# Fitting a nanobody to a ferredoxin surface

This site on a ferredoxin from Actinomycetota poses a problem of mixed chemistry. A binder has to cover exposed aromatic and aliphatic side chains while accommodating the acids, amides and backbone groups beside them, which need hydrogen bonds from either protein or water.

Target sequence: MIKIYVDMDKCQHYGQCVFEAPEVFQLNADDKLEYQAEAPDDMLADLESAADVCPMQAIFLTKE

Starting nanobody: QWQLVESGGGLVQAGGSLRLSCTASGFTGDFSLAGWYRQTAGNEREWVAFIYFSGNTTYADSVKGRFTISRDNAKNTVYLQMNSLKPEDTAVYYCAAVALEEKGDVHWGQGTPVTVSS

Co-folded model of the target and the binder:
Amino acid sequence: MIKIYVDMDKCQHYGQCVFEAPEVFQLNADDKLEYQAEAPDDMLADLESAADVCPMQAIFLTKE
Amino acid sequence: QWQLVESGGGLVQAGGSLRLSCTASGFTGDFSLAGWYRQTAGNEREWVAFIYFSGNTTYADSVKGRFTISRDNAKNTVYLQMNSLKPEDTAVYYCAAVALEEKGDVHWGQGTPVTVSS
């Protein structure tokens, strides 16, 4: 199980992470990021790509 | 399931302009996010520009002031106006979009090649 945390004080809601992990990250109608706090271990590669593309480095992953 | 179709790519001289179009075939909703990526051989896709549900836009630093993304909702079409083109802009340009309230589905076009010659 992978835990996902987004630092919303850093996040600028660019949405690059949505294209890398669309099952976890979405933008709502206010152009704001929403995300799942947990994901299966098989999503690690997509989640690492999402964290890497974030321009503000606001996405943090913890493997449990 | 709906699809994105890009058009408008081609060969252009440095300093020139092109307008790319991306039309959603079979789609009747709204996008939460739509935009353009580009890719050169042997490299990862690079973000270019996004347009959001509200109509707000964002751009990569390498294209700010030269490229403009826009949208025509009546035609389900997203445009990328590319001005002051440089050889470094040479790439295959991919349109991508996510529908509002959809999870797990990113739609990608097949790509439209752009070549900028010196």

Every structure and every verdict on binding here comes from computation, and none from experiment. Residues are numbered sequentially along each chain, without an antibody numbering scheme.

In the starting model, binder Leu33, Tyr37, Phe50, Ala96, Val98, Val106 and Trp108 surround Phe19 on a target helix. Binder Trp47, Phe50 and Tyr52 meet target Tyr14 in an adjoining loop, and the binder's CDR2 loop hydrogen-bonds to target Asp31. Each mutant is compared with the parent sequence, meaning the best design up to that point, and its substitutions are kept only if it scores above that parent.

## CDR1 and the edges of the site

Q: How does L33I, in CDR1, compare with the parent sequence?

A: It scores about level. Binder Leu33 lies against target Gly15, Val18, Phe19 and Leu27. Isoleucine keeps all of these except Val18, while binder Phe50 loses touch with target Tyr14. This hydrophobic patch seems to accept either isomer, and leucine stays.

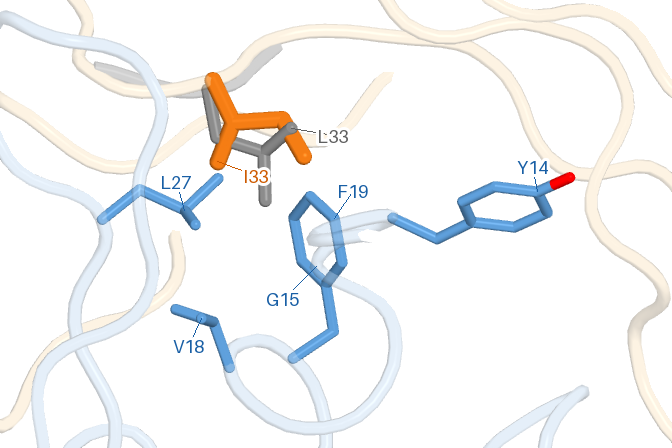
L33I, with the old side chain in gray, the new one in orange, and target Tyr14, Gly15, Val18, Phe19 and Leu27 in blue. Throughout, dashed lines are the polar contacts of just the one model drawn; the text goes by what most predictions agree on, which may be fewer bonds.

Q: What comes of S54R/G104F, in CDR2 and CDR3?

A: The mutant scores much like its parent. Binder Ser54 hydrogen-bonds to target Asp31 through both side chain and backbone. Arginine keeps the backbone bond, adds one to the target's Ala29 backbone and forms a salt bridge with Asp30. Binder Phe104 rests on target Glu23 but lacks glycine's backbone bond to Pro22. The gains and losses may cancel.

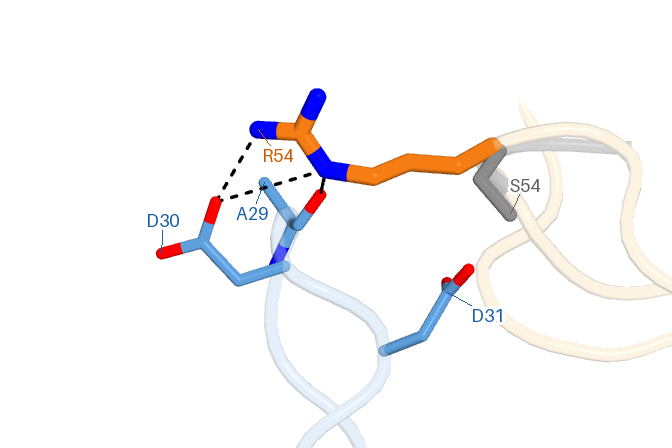
S54R beside target Ala29, Asp30 and Asp31.

Q: How does S32K/K103Q, in CDR1 and CDR3, fare?

A: It scores far below the parent sequence. In the parent, binder Ser32 touches target Leu27, and binder Lys103 lies along target Gln26. The mutant has no reliable predicted placement, so its contacts are unknown. A long, charged lysine may fit poorly beside Leu27, but the two substitutions cannot be judged separately.

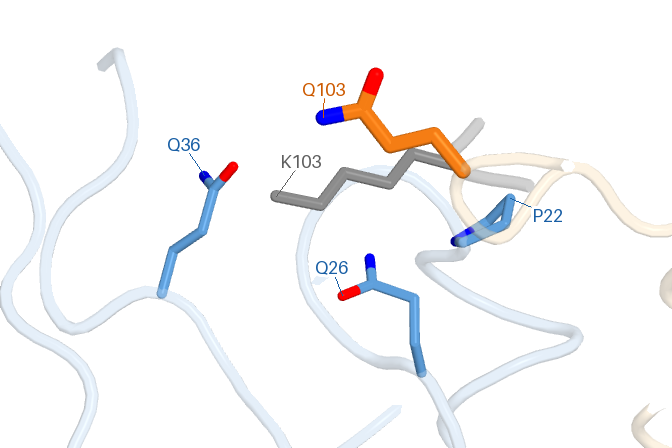
K103Q, with the mutant laid onto the parent's pose, near target Pro22, Gln26 and Gln36.

## The target helix and its surroundings

Q: What does V98T do in CDR3?

A: It scores above the parent sequence and is carried forward. Valine and threonine have similar shapes, and both contact target Phe19. Elsewhere, binder Thr58 comes to touch target Tyr14. The new hydroxyl makes no modelled hydrogen bond to the target, so the local contacts do not explain the gain.

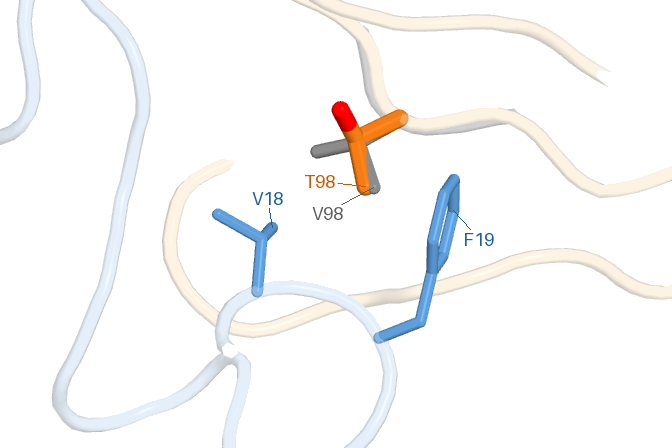
V98T next to target Val18 and Phe19.

Q: Where does the CDR3 pair A97R/G104V land?

A: Far below the parent sequence. Binder Ala97 only grazes target Phe19, and in this parent binder Gly104 just brushes target Pro22, Glu23 and Gln26. With both enlarged, the model finds no convincing complex. Crowding or a distorted loop is plausible, since light contact with the target does not guarantee spare room.

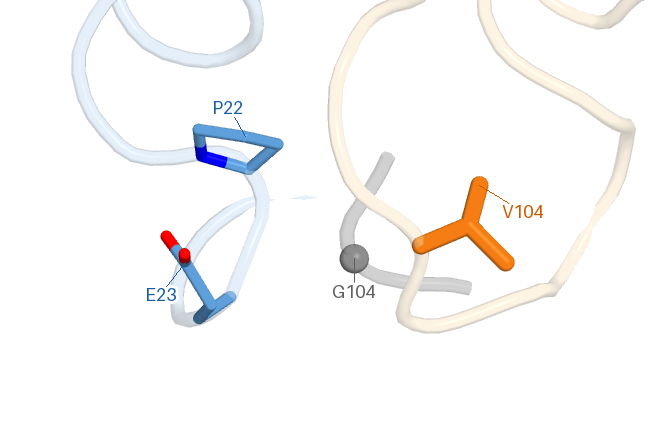
G104V near target Pro22 and Glu23.

Q: What is the effect of F53R/K103R, which puts arginines in CDR2 and CDR3?

A: The mutant scores on a par with its parent. Binder Arg53 keeps phenylalanine's contact with target Ala29 and its backbone bond to Asp31, and adds a hydrogen bond to the Ala29 backbone. Binder Arg103 adds a hydrogen bond to target Gln26, which lysine merely touches. Binder Asn56, however, loses its bond to Asp31. The new bonds may be worth little because they compete with water.

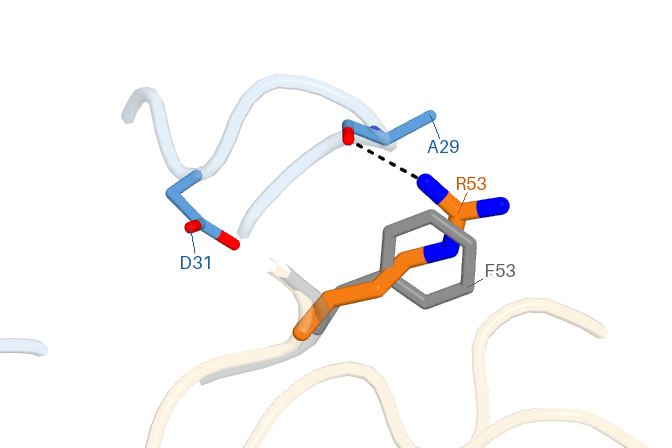
F53R alongside target Ala29 and Asp31.

Q: How does L33Y/A96G score, with one side chain enlarged and another removed?

A: It scores far below the parent sequence. Binder Leu33 sits among target Gly15, Phe19 and Leu27, and binder Ala96 also meets Phe19. The mutant cannot be placed with confidence. Tyrosine may be too bulky, or glycine may cost packing and loosen the base of CDR3.

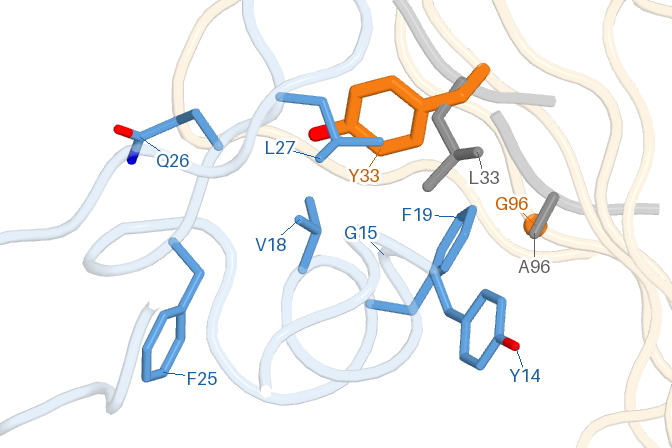
L33Y/A96G amid target residues including Gly15, Val18, Phe19 and Leu27.

Q: What follows from V106A, in CDR3?

A: This mutant scores above the parent sequence and replaces it. Alanine keeps valine's contacts with target Phe19 and Pro22. In addition, binder Leu33 now reaches target Val18, and binder Phe50 reaches target Gly15. A reasonable inference is that the smaller side chain lets the helix settle closer to the binder.

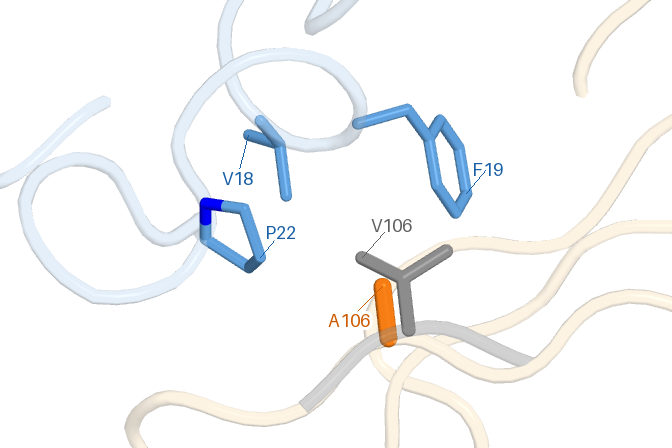
V106A with target Val18, Phe19 and Pro22.

Q: How does F50K/A106Y, in CDR2 and CDR3, compare?

A: It scores far below its parent. Binder Phe50 spans target Tyr14, Gly15, Gln16 and Phe19, while binder Ala106 meets Phe19 and Pro22. No dependable complex emerges for the mutant. Burying a lysine charge could be costly, as could forcing a ring into a position where alanine outscores valine.

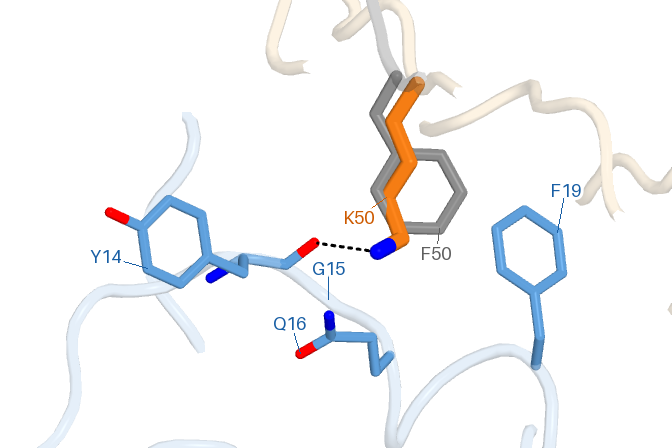
F50K facing target Tyr14, Gly15, Gln16 and Phe19.

## The CDR2 and CDR3 sides of the interface

Q: What happens with Y52Q, in CDR2?

A: The mutant scores far below the parent sequence. Binder Tyr52 hydrogen-bonds to the backbone of target Tyr14 and nestles against Tyr14, Leu27 and Asp31. Glutamine bonds to the target's His13 backbone instead and still touches Leu27 and Asp31, but both it and binder Trp47 lose contact with Tyr14. A flexible amide apparently cannot replace the ring's broad packing surface.

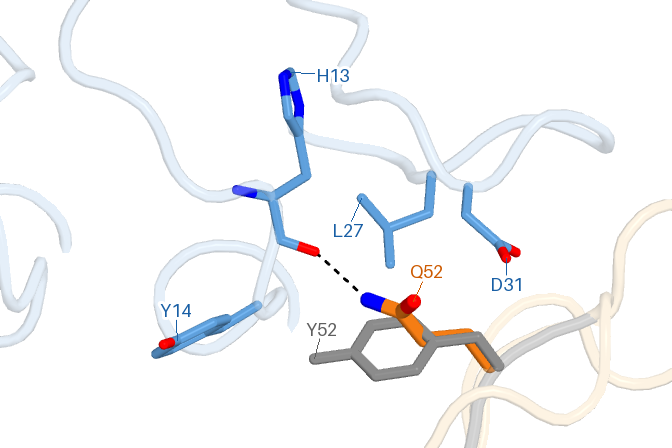
Y52Q among target His13, Tyr14, Leu27 and Asp31.

Q: Where does G104Q, in CDR3, stand?

A: It scores about even with its parent. Glutamine makes contact with target Glu23, which glycine only skims, while binder Lys103 comes away from target Gln26. This looks like an exchange of one peripheral contact for another.

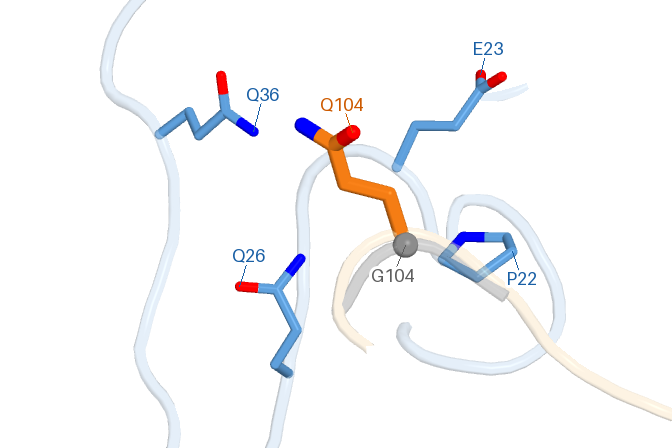
G104Q near target Pro22, Glu23, Gln26 and Gln36.

Q: What does T98G do in CDR3?

A: It scores below the parent sequence. Threonine presses against target Phe19, whereas glycine hardly reaches it. Binder Ser32 gains contact with target Leu27 and binder Gly104 regains its backbone bond to target Pro22, but binder Glu44 comes near the like charge of target Asp52. Lost packing on Phe19 is the simplest explanation, with repulsion perhaps contributing.

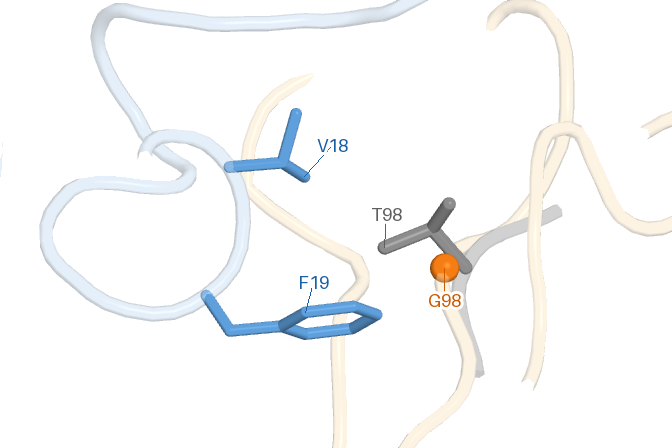
T98G beside target Val18 and Phe19.

Q: How does the CDR2 pair S54K/T58Y fare?

A: The pair scores below the parent sequence. Binder Lys54 trades serine's side-chain bond to target Asp31 for a salt bridge with Asp30. Binder Thr58 has no steady contact in this parent, whereas Tyr58 touches and hydrogen-bonds to target Tyr14. Binder Trp47 meanwhile loses Tyr14. The new interactions may be worth less than those displaced, though neither substitution is isolated.

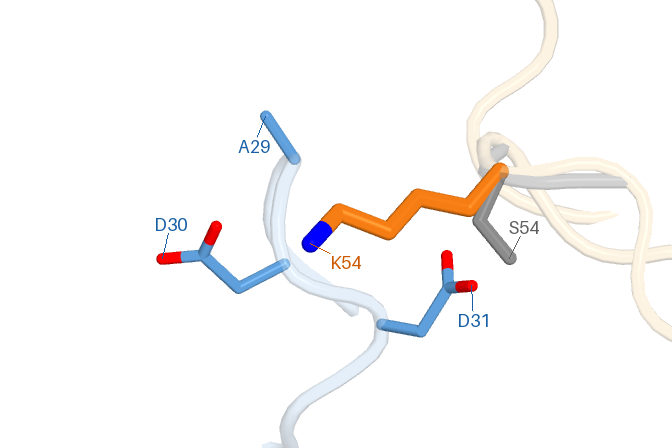
S54K with target Ala29, Asp30 and Asp31.

Q: What is the result of G104Y, in CDR3?

A: It scores roughly level with its parent. Where glycine makes only glancing contact, tyrosine lies across target Glu23, Val24, Phe25, Gln26 and Gln36, and its backbone bonds to Gln26. Binder Trp47 loses target Tyr14. As with phenylalanine and glutamine here, more contact at this edge brings no clear gain in predicted binding.

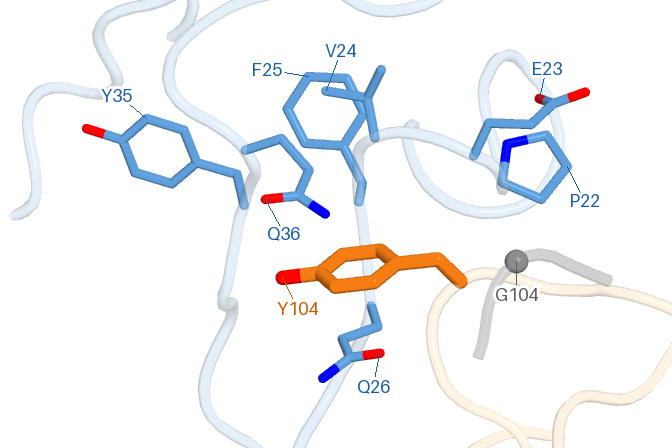
G104Y by target Pro22 through Gln26, Tyr35 and Gln36.

Q: How does N56R/T98A, in CDR2 and CDR3, score?

A: Below the parent sequence. Binder Asn56 is scarcely in touch with target Asp31, and arginine bonds to the target's His13 backbone instead. Binder Ala98 still meets target Phe19. Binder Ser32, Lys103 and Gly104 gain interactions with target Leu27, Gln36 and Pro22 respectively, while binder Phe50 loses target Gly15. Together with T98G, this suggests that position 98 benefits from some bulk, although Arg56 may share responsibility.

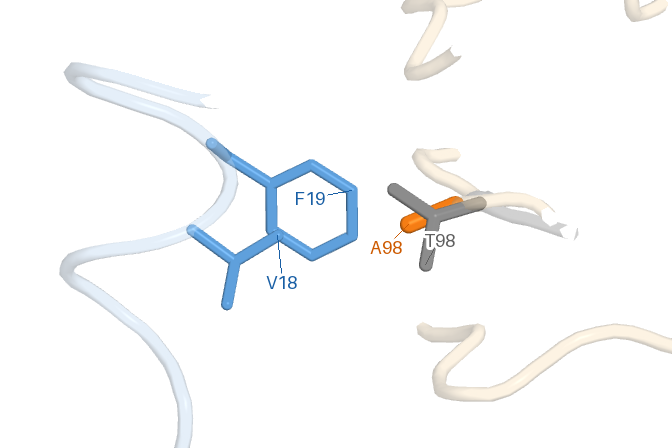
T98A next to target Val18 and Phe19.

## Around target Tyr14 and Phe19

Q: What comes of L33Q/F53L, in CDR1 and CDR2?

A: The mutant scores far below its parent. Binder Leu33 covers target Gly15, Val18, Phe19 and Leu27, while binder Phe53 rests on target Ala29 and bonds through its backbone to Asp31. The mutant's placement is too uncertain to read. Since position 53 accepts arginine in an earlier pair, a polar amide in the hydrophobic patch is the likelier cause, though unproven.

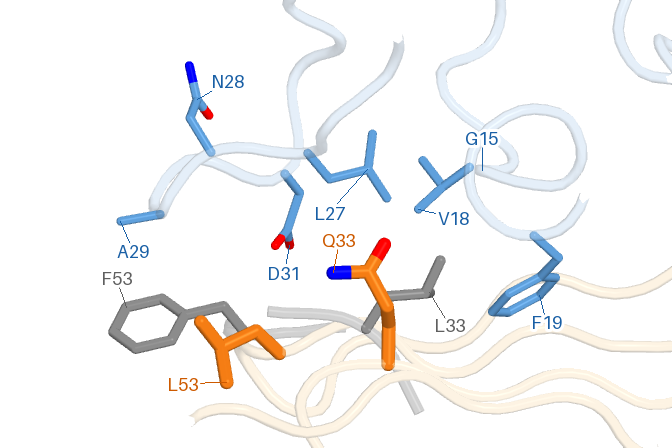
L33Q/F53L with target residues including Val18, Phe19, Leu27, Ala29 and Asp31.

Q: What is the effect of T58R/A96N, in CDR2 and CDR3?

A: It scores above the parent sequence, and both substitutions are kept. Where threonine has no steady partner, binder Arg58 lies against target Tyr14 and hydrogen-bonds to both that residue and the Gln12 backbone. Binder Asn96 retains alanine's contact with target Phe19, although binder Tyr37 loses its own. Arginine's reach and flat, hydrogen-donating tip plausibly suit this target loop, but the gain belongs to the pair.

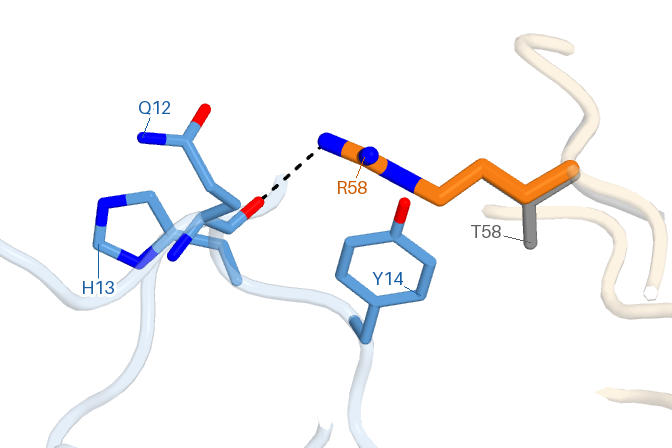
T58R alongside target Gln12, His13 and Tyr14.

Q: How does A97I, in CDR3, compare with its parent?

A: It scores far below. Binder Ala97 has only marginal contact with target Phe19, and the mutant yields no trustworthy complex, so contacts leave the drop unexplained. Both isoleucine and the earlier arginine add bulk, which may disturb the nanobody's own packing at the base of CDR3.

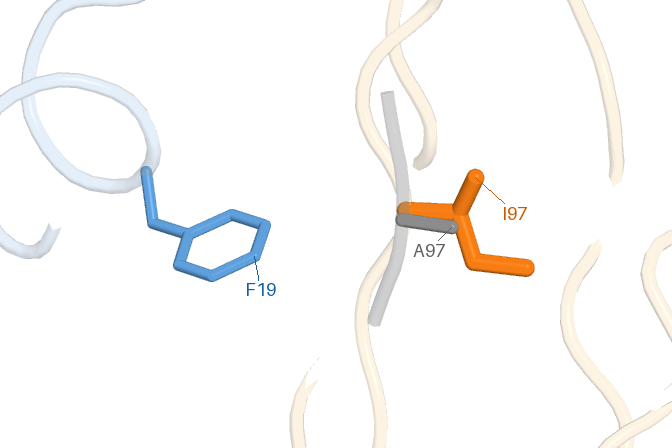
A97I near target Phe19.

## The interface as a whole

The best design carries T58R/A96N/V98T/V106A. It scores far above the starting nanobody, and its interface is predicted with confidence.

Final sequence: QWQLVESGGGLVQAGGSLRLSCTASGFTGDFSLAGWYRQTAGNEREWVAFIYFSGNTRYADSVKGRFTISRDNAKNTVYLQMNSLKPEDTAVYYCNATALEEKGDAHWGQGTPVTVSS

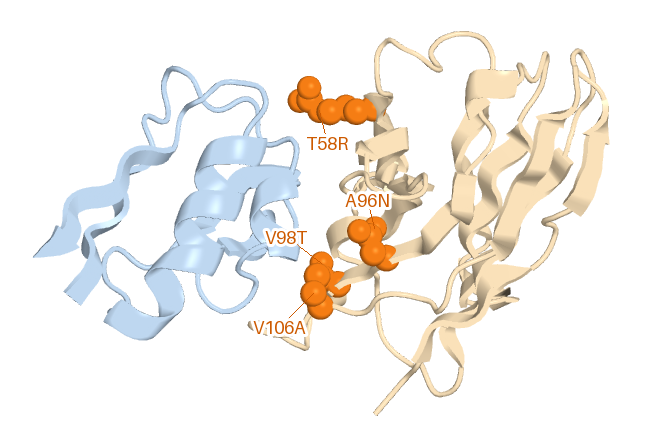
The whole final complex, with the target in pale blue, the binder in pale orange and the side chains that differ from the start as orange spheres.

Around target Phe19, the predictions favor a closely fitted, mostly nonpolar pocket. On the binder, that means leucine or isoleucine at 33, the rings of Phe50 and Trp108, threonine at 98 and a small alanine at 106. Along the target loops bearing Tyr14 and Asp31, they favor aromatic packing combined with hydrogen bonds. Binder Tyr52 has the clearest support, with Trp47, Phe53 and Ser54 supplying further contacts, and Arg58 is favored in combination with Asn96.

The predictions offer little reward for extra contacts at binder positions 53, 54, 103 and 104. They argue against replacing the Tyr52 ring with an amide, stripping the side chain from 98 or enlarging Ala97. On the weaker evidence of paired substitutions, they also disfavor polar or oversized residues at 33, a charge at 50 and a large ring at 106.